# Reviewing a minibinder against a metal-dependent phosphohydrolase

The target was a metal-dependent phosphohydrolase from Actinomycetota, possibly a single domain of the full protein. Its site combined helical surfaces with neighboring loops, and the binder was a 72-residue miniprotein with four helices. Every structure and every judgment of binding here came from computation, not experiment.

Target sequence: MTAPEIEIRRAWHRLIGDRHDAALENLFTLHRQPHRRYHTATHVMWVLRHIDDIAPSCDVLDIGTVRAAALFHDAVYDPLSTTNEHDSAKLADAVLAGVGFSSARRGAVHRLILGTAHRPGSTVADVDEQVLVDADLAILGSAPAEYTAYATAVRAEFAHLRGDDWRRGRSAFLRGVLGTPAIFHTHYMATRREARARANVAAELAALETDQ

Starting binder: MSFSSWFFRFMMIHVLKSMKDADEVLEFLIRLAENNPRMRRILEKLLKAHKKNGHMSKEELIAEAMKLLEES

Here is the predicted structure of the unmutated complex.
């Protein structure tokens, strides 16, 4: 059991208890799938850590649903799918019903997971979604070495794309991100990570354009 | 990353539109399908639609491919 899985198990037990560990072990199995390079248990661990950093300065409505959404948001992941977040939300709903989450709380978790599929420039409806989305995006504002590792890992998840196709698509995406007025939605993240995120994205974009 | 499915859709549209013609679009999708059962199912549906509707243009193939990706 890896250090990220130990930390995630601790978070699971705090949220759900120790009577549903079969579901947790299935989540670990999914996050160990060999096609995952970035979207692993390590990513989930960091999203949970970022939620813990962001949430105290926000008027979070239900921190338990935010943490549940973080645990499940990448549970189904195929880099060549457009429905990953929908499928992850379905899995979360089924598991959380068995754990005893109310229909209202499961609906909130479902909505929050779908929020992690947002496009640049989308309005983020509520504070709980803002916290989760910013936690998920926090890697963009990391130290340059951490950003480079993330970008390399994502490139590897798209190994079926030729270099020219990847450069074209990735460059267009990064230009879109830079074109938005803000990457982060919470004040906490805007003040702490926005400038670095823009610098990291611009540096990757410049590197991609040089390799032409 | 919060953009995972949106990123893939956005990137696919740009890559496909950059291709020369319908043959390059099909060759690209065939290559993706070689190692992905989901893409294989999408390719099979696309080829069925292509045969049913006669020769589809590049633009028609892209539109149908993106429709099938959204539905599956």

At the start, the binder's N-terminus lay near target Asp136 and Leu137, and its first helix ran past target Phe158 and Phe173. Later segments met the target loops around Leu80 and His160. Each candidate was built from, and compared with, the best design so far, called the parent.

## Ser2→Gly

Binder Ser2 rested against target Thr116, Asp136 and Leu137, with a backbone hydrogen bond to Asp136. Predicted binding was unchanged by glycine, and the parent was kept. The packing disappeared but the hydrogen bond survived, suggesting that the side chain added little.

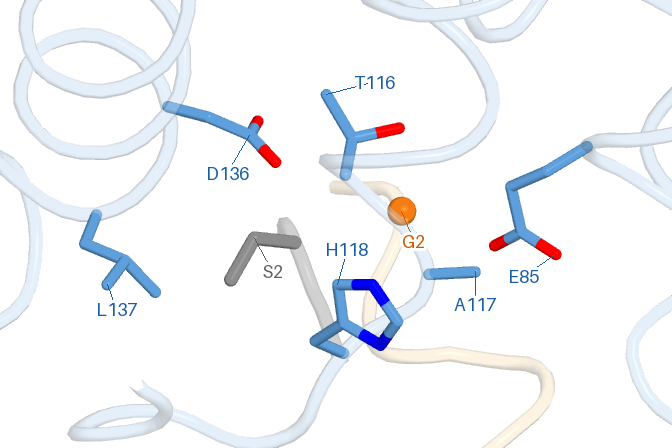
Ser2→Gly near target Thr116, Asp136 and Leu137, with the old side chain gray, the new one orange and target residues blue. These views use one predicted model apiece and draw its polar contacts as dashes; some don't hold up in repeat predictions, and the text doesn't count them.

## Met11→Ala/Met39→Leu

Binder Met11 sat among target Phe158, Leu161, Trp166 and Gly169, while Met39 touched target Leu80. This candidate was expected to be a much weaker binder and was dropped. It could not be placed reliably on the target. Alanine probably left a hydrophobic recess unfilled, although the change at 39 may also have contributed.

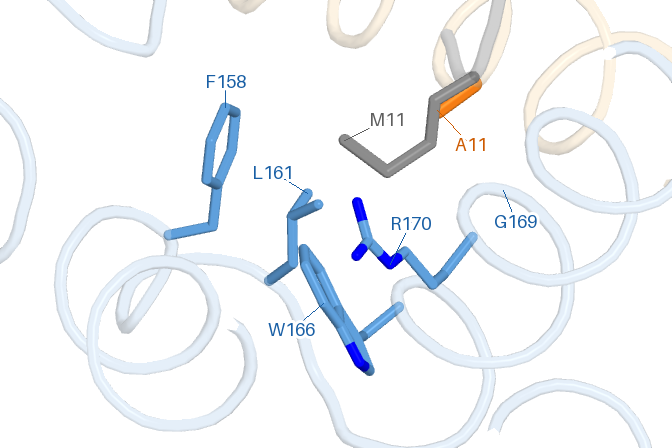
Met11→Ala with target Phe158, Leu161, Trp166 and Gly169.

## Ile13→Arg/Asn36→His

Binder Ile13 had no consistent target contact, whereas loop residue Asn36 hydrogen-bonded to target Asp78 and leaned on Leu80. Predicted binding improved, making this the parent. His36 kept both interactions, and Arg13 found no regular partner. Histidine may have offered leucine a broader surface, or arginine may have suited an exposed position, but the contacts did not explain the gain.

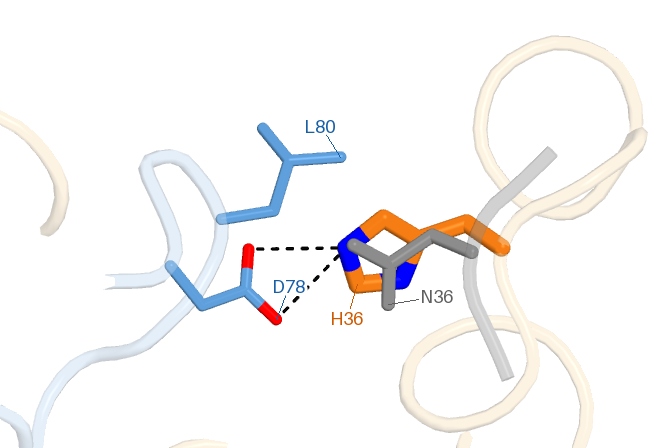
Asn36→His beside target Asp78 and Leu80.

## Met1→Phe/Ser2→Ala/Phe8→Trp

Binder Met1 touched target Tyr150 and Phe173 and hydrogen-bonded to His39 through its backbone. Ser2 bonded to target Asp136, and Phe8 covered target Leu80, Ser81 and Thr82. The combination reduced predicted binding and was set aside.

Phe1 gained hydrophobic neighbors, including target Leu137 and Leu140, but the bonds to His39 and Asp136 were lost. Trp8 bonded to the backbone of target Leu80 and reached Phe158 and Leu161, both of which binder Met11 stopped touching. The larger rings may have displaced useful contacts, though no mutation could be singled out.

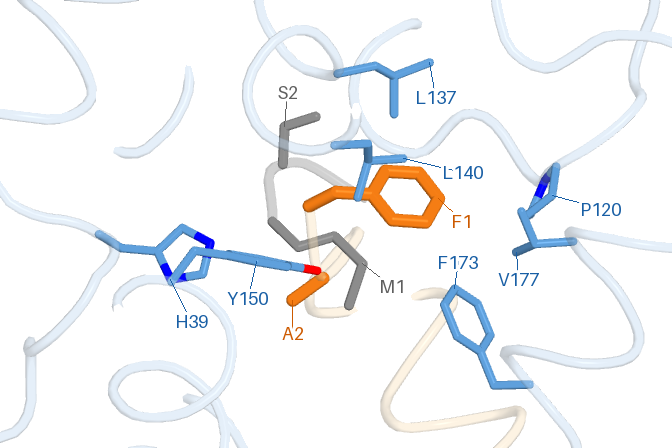
Met1→Phe/Ser2→Ala near target His39, Leu137, Leu140, Tyr150 and Phe173.

## Phe10→Ala/Arg31→Leu

Binder Phe10 lay on target Ala172 and Phe173. Arg31 formed a salt bridge with target Asp165, despite sitting close to the like-charged Arg162. Predicted binding fell sharply, so the parent stayed. Neither replacement held any lasting contact with the target. Losing both a nonpolar contact and a charge pair plausibly explained the drop, in unknown shares.

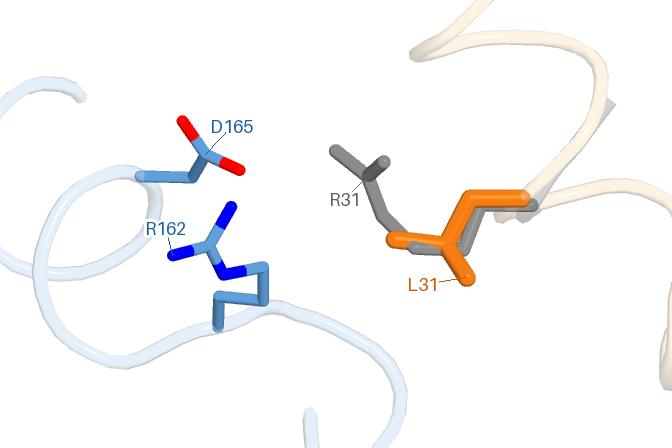
Arg31→Leu near target Arg162 and Asp165.

## Glu44→Lys

Binder Glu44, in the third helix, had no regular target partner. Reversing its charge left predicted binding unchanged, and the mutation was not retained. Lysine also stayed clear of the target, as expected for a position outside the interface.

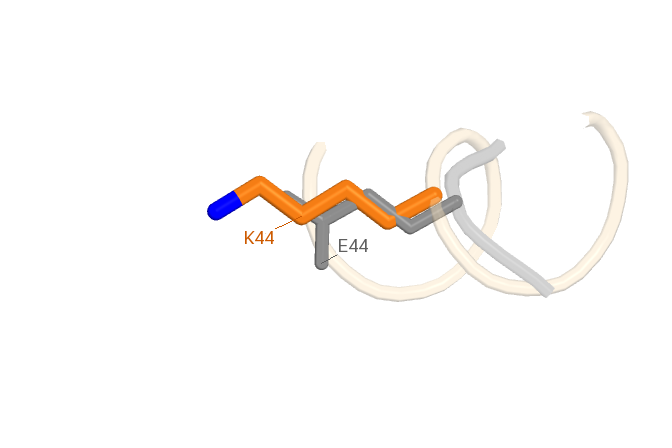
Glu44→Lys, with no target residue near enough to be drawn.

## Trp6→Tyr

Binder Trp6 lay against the target loop of His118, Arg119 and Pro120, and against Phe173. The tyrosine candidate was expected to be a stronger binder and became the parent. Tyr6 kept these neighbors except His118. The smaller ring perhaps fitted more comfortably between loop and helix, since it gained no new partner.

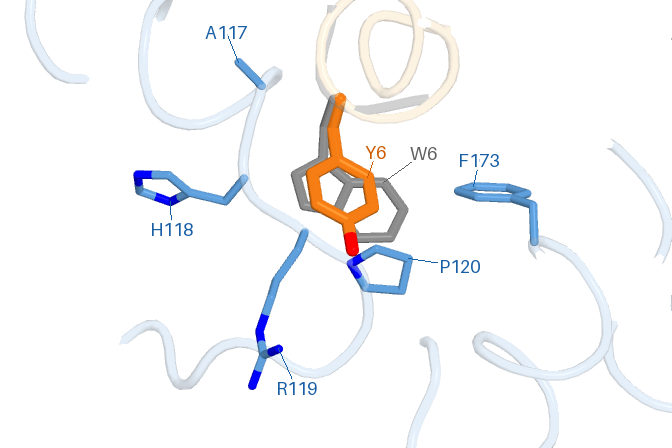
Trp6→Tyr with target His118, Arg119, Pro120 and Phe173.

## Phe7→Met

Binder Phe7 nestled among target Phe158, Trp166, Arg170 and Phe173. Methionine improved predicted binding and was carried forward. It kept these contacts apart from Trp166. Meanwhile binder Met11 traded target Leu161 for Arg170, and His36 reached target His160. A flexible hydrophobic chain may have let the helix settle better among the target's rings.

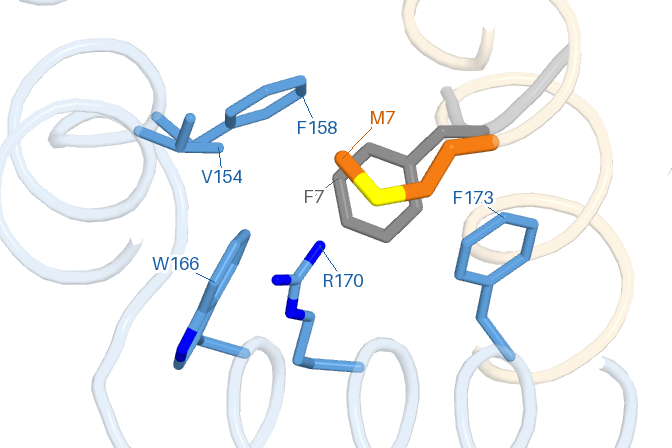
Phe7→Met among target Phe158, Trp166, Arg170 and Phe173.

## Tyr6→Trp/His36→Tyr

Binder Tyr6 touched target Arg119, Pro120 and Phe173, while His36 bonded to target Asp78 and contacted Leu80 and His160. A far weaker binder was predicted, and both mutations were discarded. Trp6 regained target His118, and Tyr36 kept the packing but lost the hydrogen bond. Reversing the earlier gain at 6 probably cost something, and tyrosine may have been too long to bond to Asp78 as asparagine and histidine had.

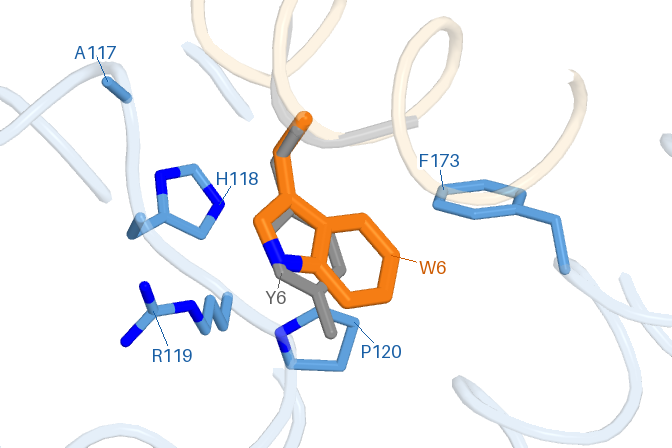
Tyr6→Trp beside target His118, Arg119, Pro120 and Phe173.

## Glu34→Ser/Leu69→Met

Binder Glu34 made no persistent target contact, and Leu69 hydrogen-bonded to target Thr82 through its backbone. Predicted binding was essentially unchanged, so neither mutation was kept. Ser34 remained uninvolved and Met69 preserved the bond. Binder Arg38 added a bond to the backbone of target Leu80, without evident benefit.

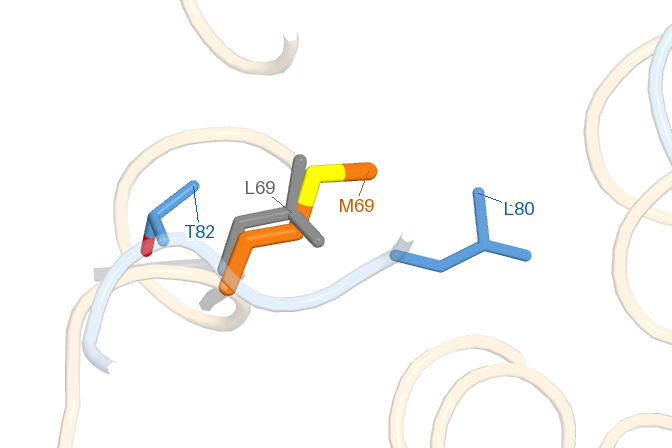
Leu69→Met near target Leu80 and Thr82.

## Leu69→Met

Binder Leu69, with its backbone bond to target Thr82, was also mutated alone. Predicted binding again held level, and leucine stayed. Methionine made the same bond, consistent with a contact that did not depend on which of these side chains was present.

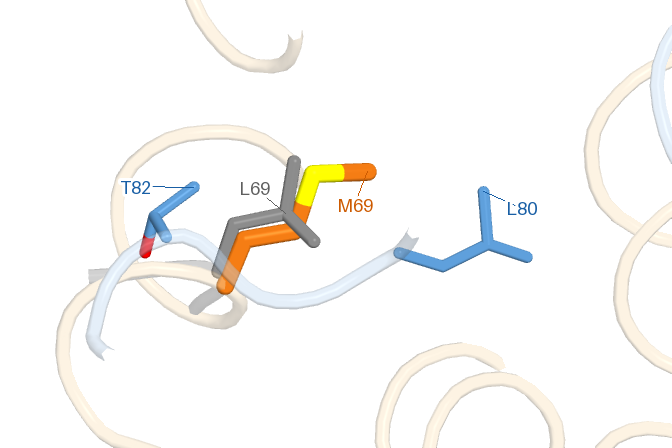
Leu69→Met as a single mutation, with target Leu80 and Thr82.

## Phe3→Gly

Binder Phe3 lay among target His118, Pro120, Leu137 and Phe173. Removing the whole ring left predicted binding unchanged, and the parent remained. Gly3 had no stable contact, but binder Met1 picked up target Leu137 and Val177, and Ser2 took over the backbone bond to target His39. The flexible terminus apparently compensated by rearranging.

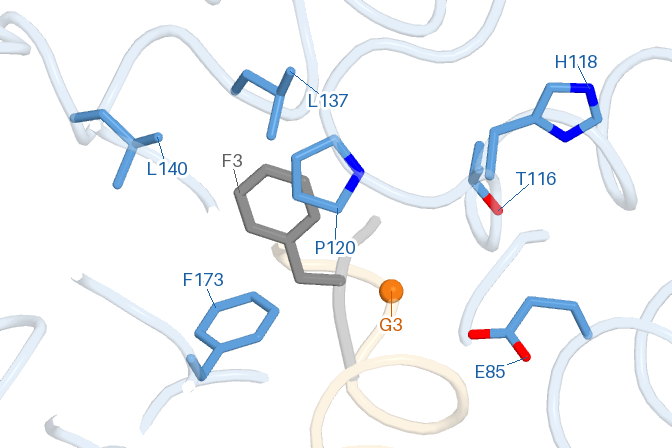
Phe3→Gly near target His118, Pro120, Leu137 and Phe173.

## Met1→His/Arg38→Lys

Binder Met1 touched target His39 and Tyr150, with backbone bonds to His39 and His43. Arg38 contacted target Ser81 and bonded to Thr83. The candidate was expected to bind about as well as the parent and was not adopted. His1 bonded to target His43, Thr116 and Asp136 but left Tyr150, while Lys38 bonded to target Ser81. The new interactions may simply have offset those lost.

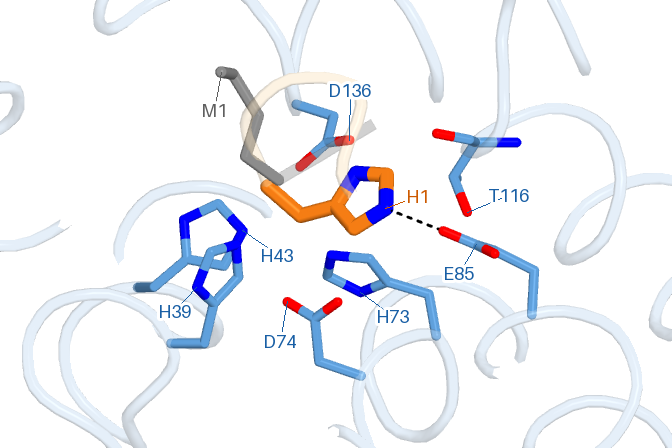
Met1→His with target His39, His43, Thr116 and Asp136.

## Phe10→Met

Binder Phe10 covered target Ala172 and Phe173. With methionine, predicted binding was reduced, so phenylalanine stayed. Met10 did not hold either contact, and binder Met11 lost target Arg170. Together with the earlier alanine candidate, this suggested that the patch needed a broad ring, even though methionine had suited position 7.

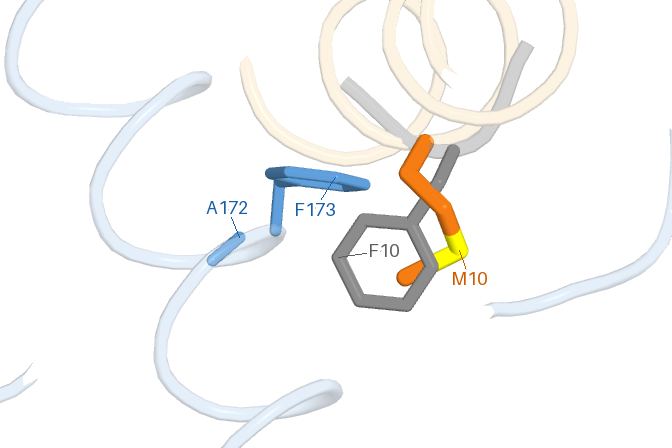
Phe10→Met beside target Ala172 and Phe173.

## Ser2→Gly

In this parent, binder Ser2 touched target Thr116 and Asp136 and made a backbone bond to the latter. Glycine once more left predicted binding unchanged and was not taken up. Only the backbone bond remained, again implying that the serine side chain was dispensable.

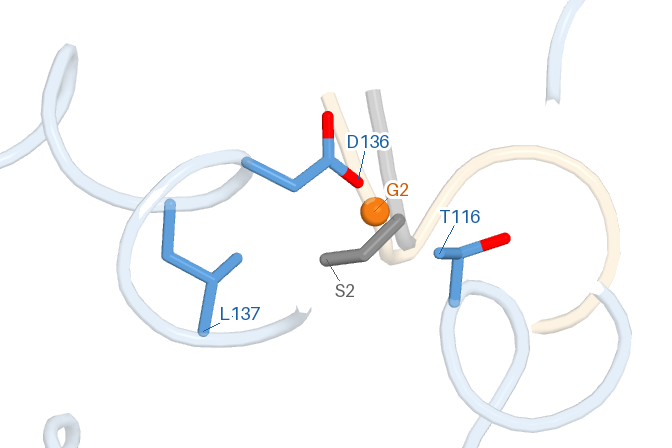
Ser2→Gly with target Thr116, Asp136 and Leu137.

## Ser2→Val

Valine replaced the same binder serine, next to target Thr116 and Asp136. There was no clear change in predicted binding, and the parent stood. Val2 moved against target Tyr38, Leu137, Ile139, Leu140 and Tyr150. Its bond to Asp136 vanished, as did that of binder Met1 to target His39, so hydrophobic packing seemed to have replaced polar contacts at little net cost.

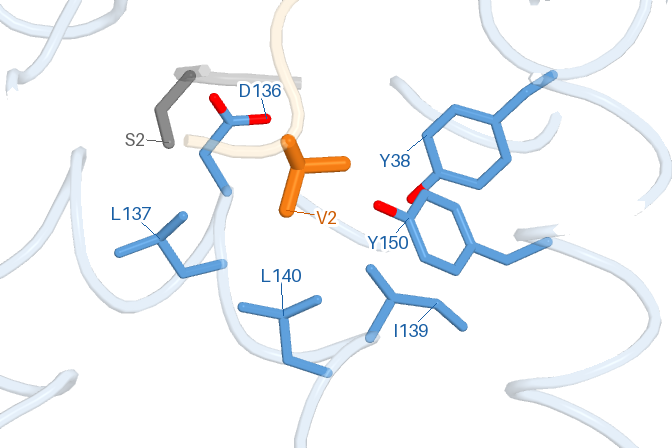
Ser2→Val near target Tyr38, Leu137, Ile139, Leu140 and Tyr150, with the old binder laid onto the new pose.

## Ser4→Pro/Phe28→Met/Leu32→Lys

Binder Ser4 only grazed target His39, Tyr77 and Glu85. In the second helix, Phe28 met target Leu161 and Asp165, and Leu32 met target His160. Predicted binding was greatly reduced, and the candidate was abandoned. No dependable arrangement of the complex emerged. Proline might have disturbed the start of the first helix, or the other mutations might have undermined the second helix's hydrophobic face.

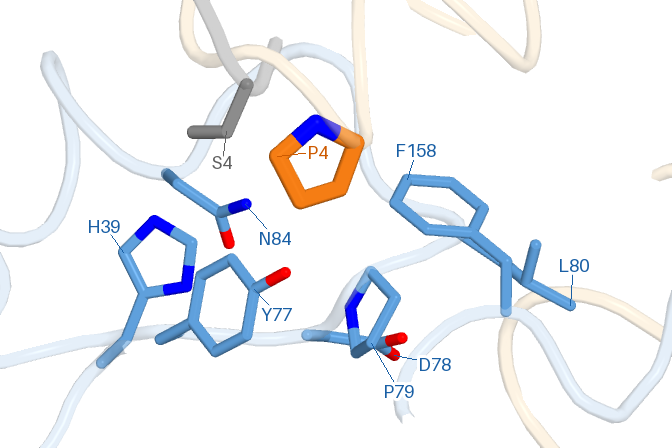
Ser4→Pro near target His39, Tyr77 and Asp78, with the variant laid onto the earlier design's pose.

## Ser2→Gly/Val15→Ile/Glu70→Asp

Binder Ser2 contacted target Thr116 and Asp136, Val15 touched target Asp165, and Glu70 merely brushed target Thr82 and Thr83. This candidate was expected to be a stronger binder and replaced the parent. Gly2 kept the backbone bond to Asp136, the larger Ile15 added target Leu161 and Gly169, and the shorter Asp70 hydrogen-bonded to Thr82. Since glycine alone had been neutral, the gain probably involved Ile15, Asp70 or both.

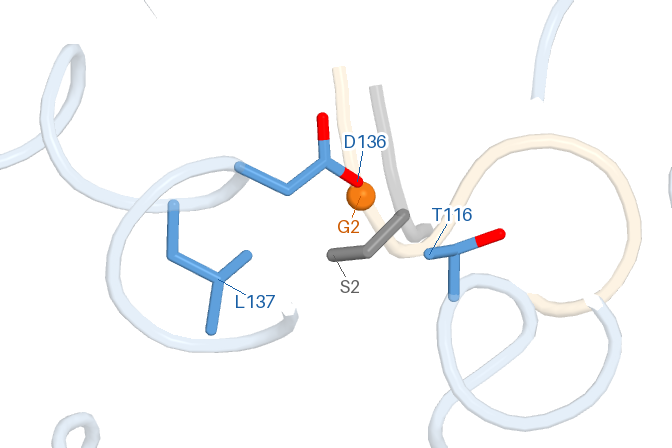
Ser2→Gly beside target Thr116, Asp136 and Leu137.

## The resulting design

That candidate was the best overall, carrying Ser2→Gly/Trp6→Tyr/Phe7→Met/Ile13→Arg/Val15→Ile/Asn36→His/Glu70→Asp. It was expected to be a much stronger binder than the starting design, and its interface was modelled with confidence.

Final binder: MGFSSYMFRFMMRHILKSMKDADEVLEFLIRLAENHPRMRRILEKLLKAHKKNGHMSKEELIAEAMKLLDES

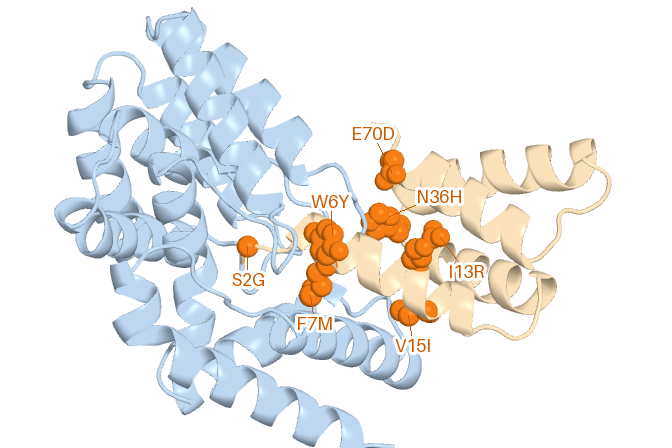
The whole final complex, with the target pale blue, the binder pale orange and side chains that differ from the start as orange spheres.

## What the predictions favored

The predictions favored a first helix whose hydrophobic face matched the target surface from Phe158 to Phe173. Single mutations gave the firmest evidence: tyrosine over tryptophan at binder position 6, methionine over phenylalanine at 7, and phenylalanine over methionine at 10. Met11 filled the recess by target Trp166, with Ile15 nearby, although neither was tested alone.

Around the target's Asp78–Glu85 loop, the favored design paired nonpolar cover with hydrogen bonds. Binder Phe8 and Met39 covered target Leu80, His36 bonded to target Asp78, Ser4 and Ser5 to target Glu85, and Asp70 to target Thr82. Binder Phe28 and Leu32 supplied nonpolar contact by target Leu161 and His160. Binder Arg31 was retained, though its salt bridge was absent from the final model. Binder positions 1 to 3, 34, 38, 44 and 69 tolerated some substitutions.

The predictions argued against tryptophan at 6 and against losing the ring at 10. Combined mutations also gave grounds for caution about shrinking Met11, adding bulk at 1 and 8, losing the bond to target Asp78, or placing proline at 4 and a charge at 32. Overall, they favored side chains sized to each patch, and extra contacts alone did not ensure better predicted binding.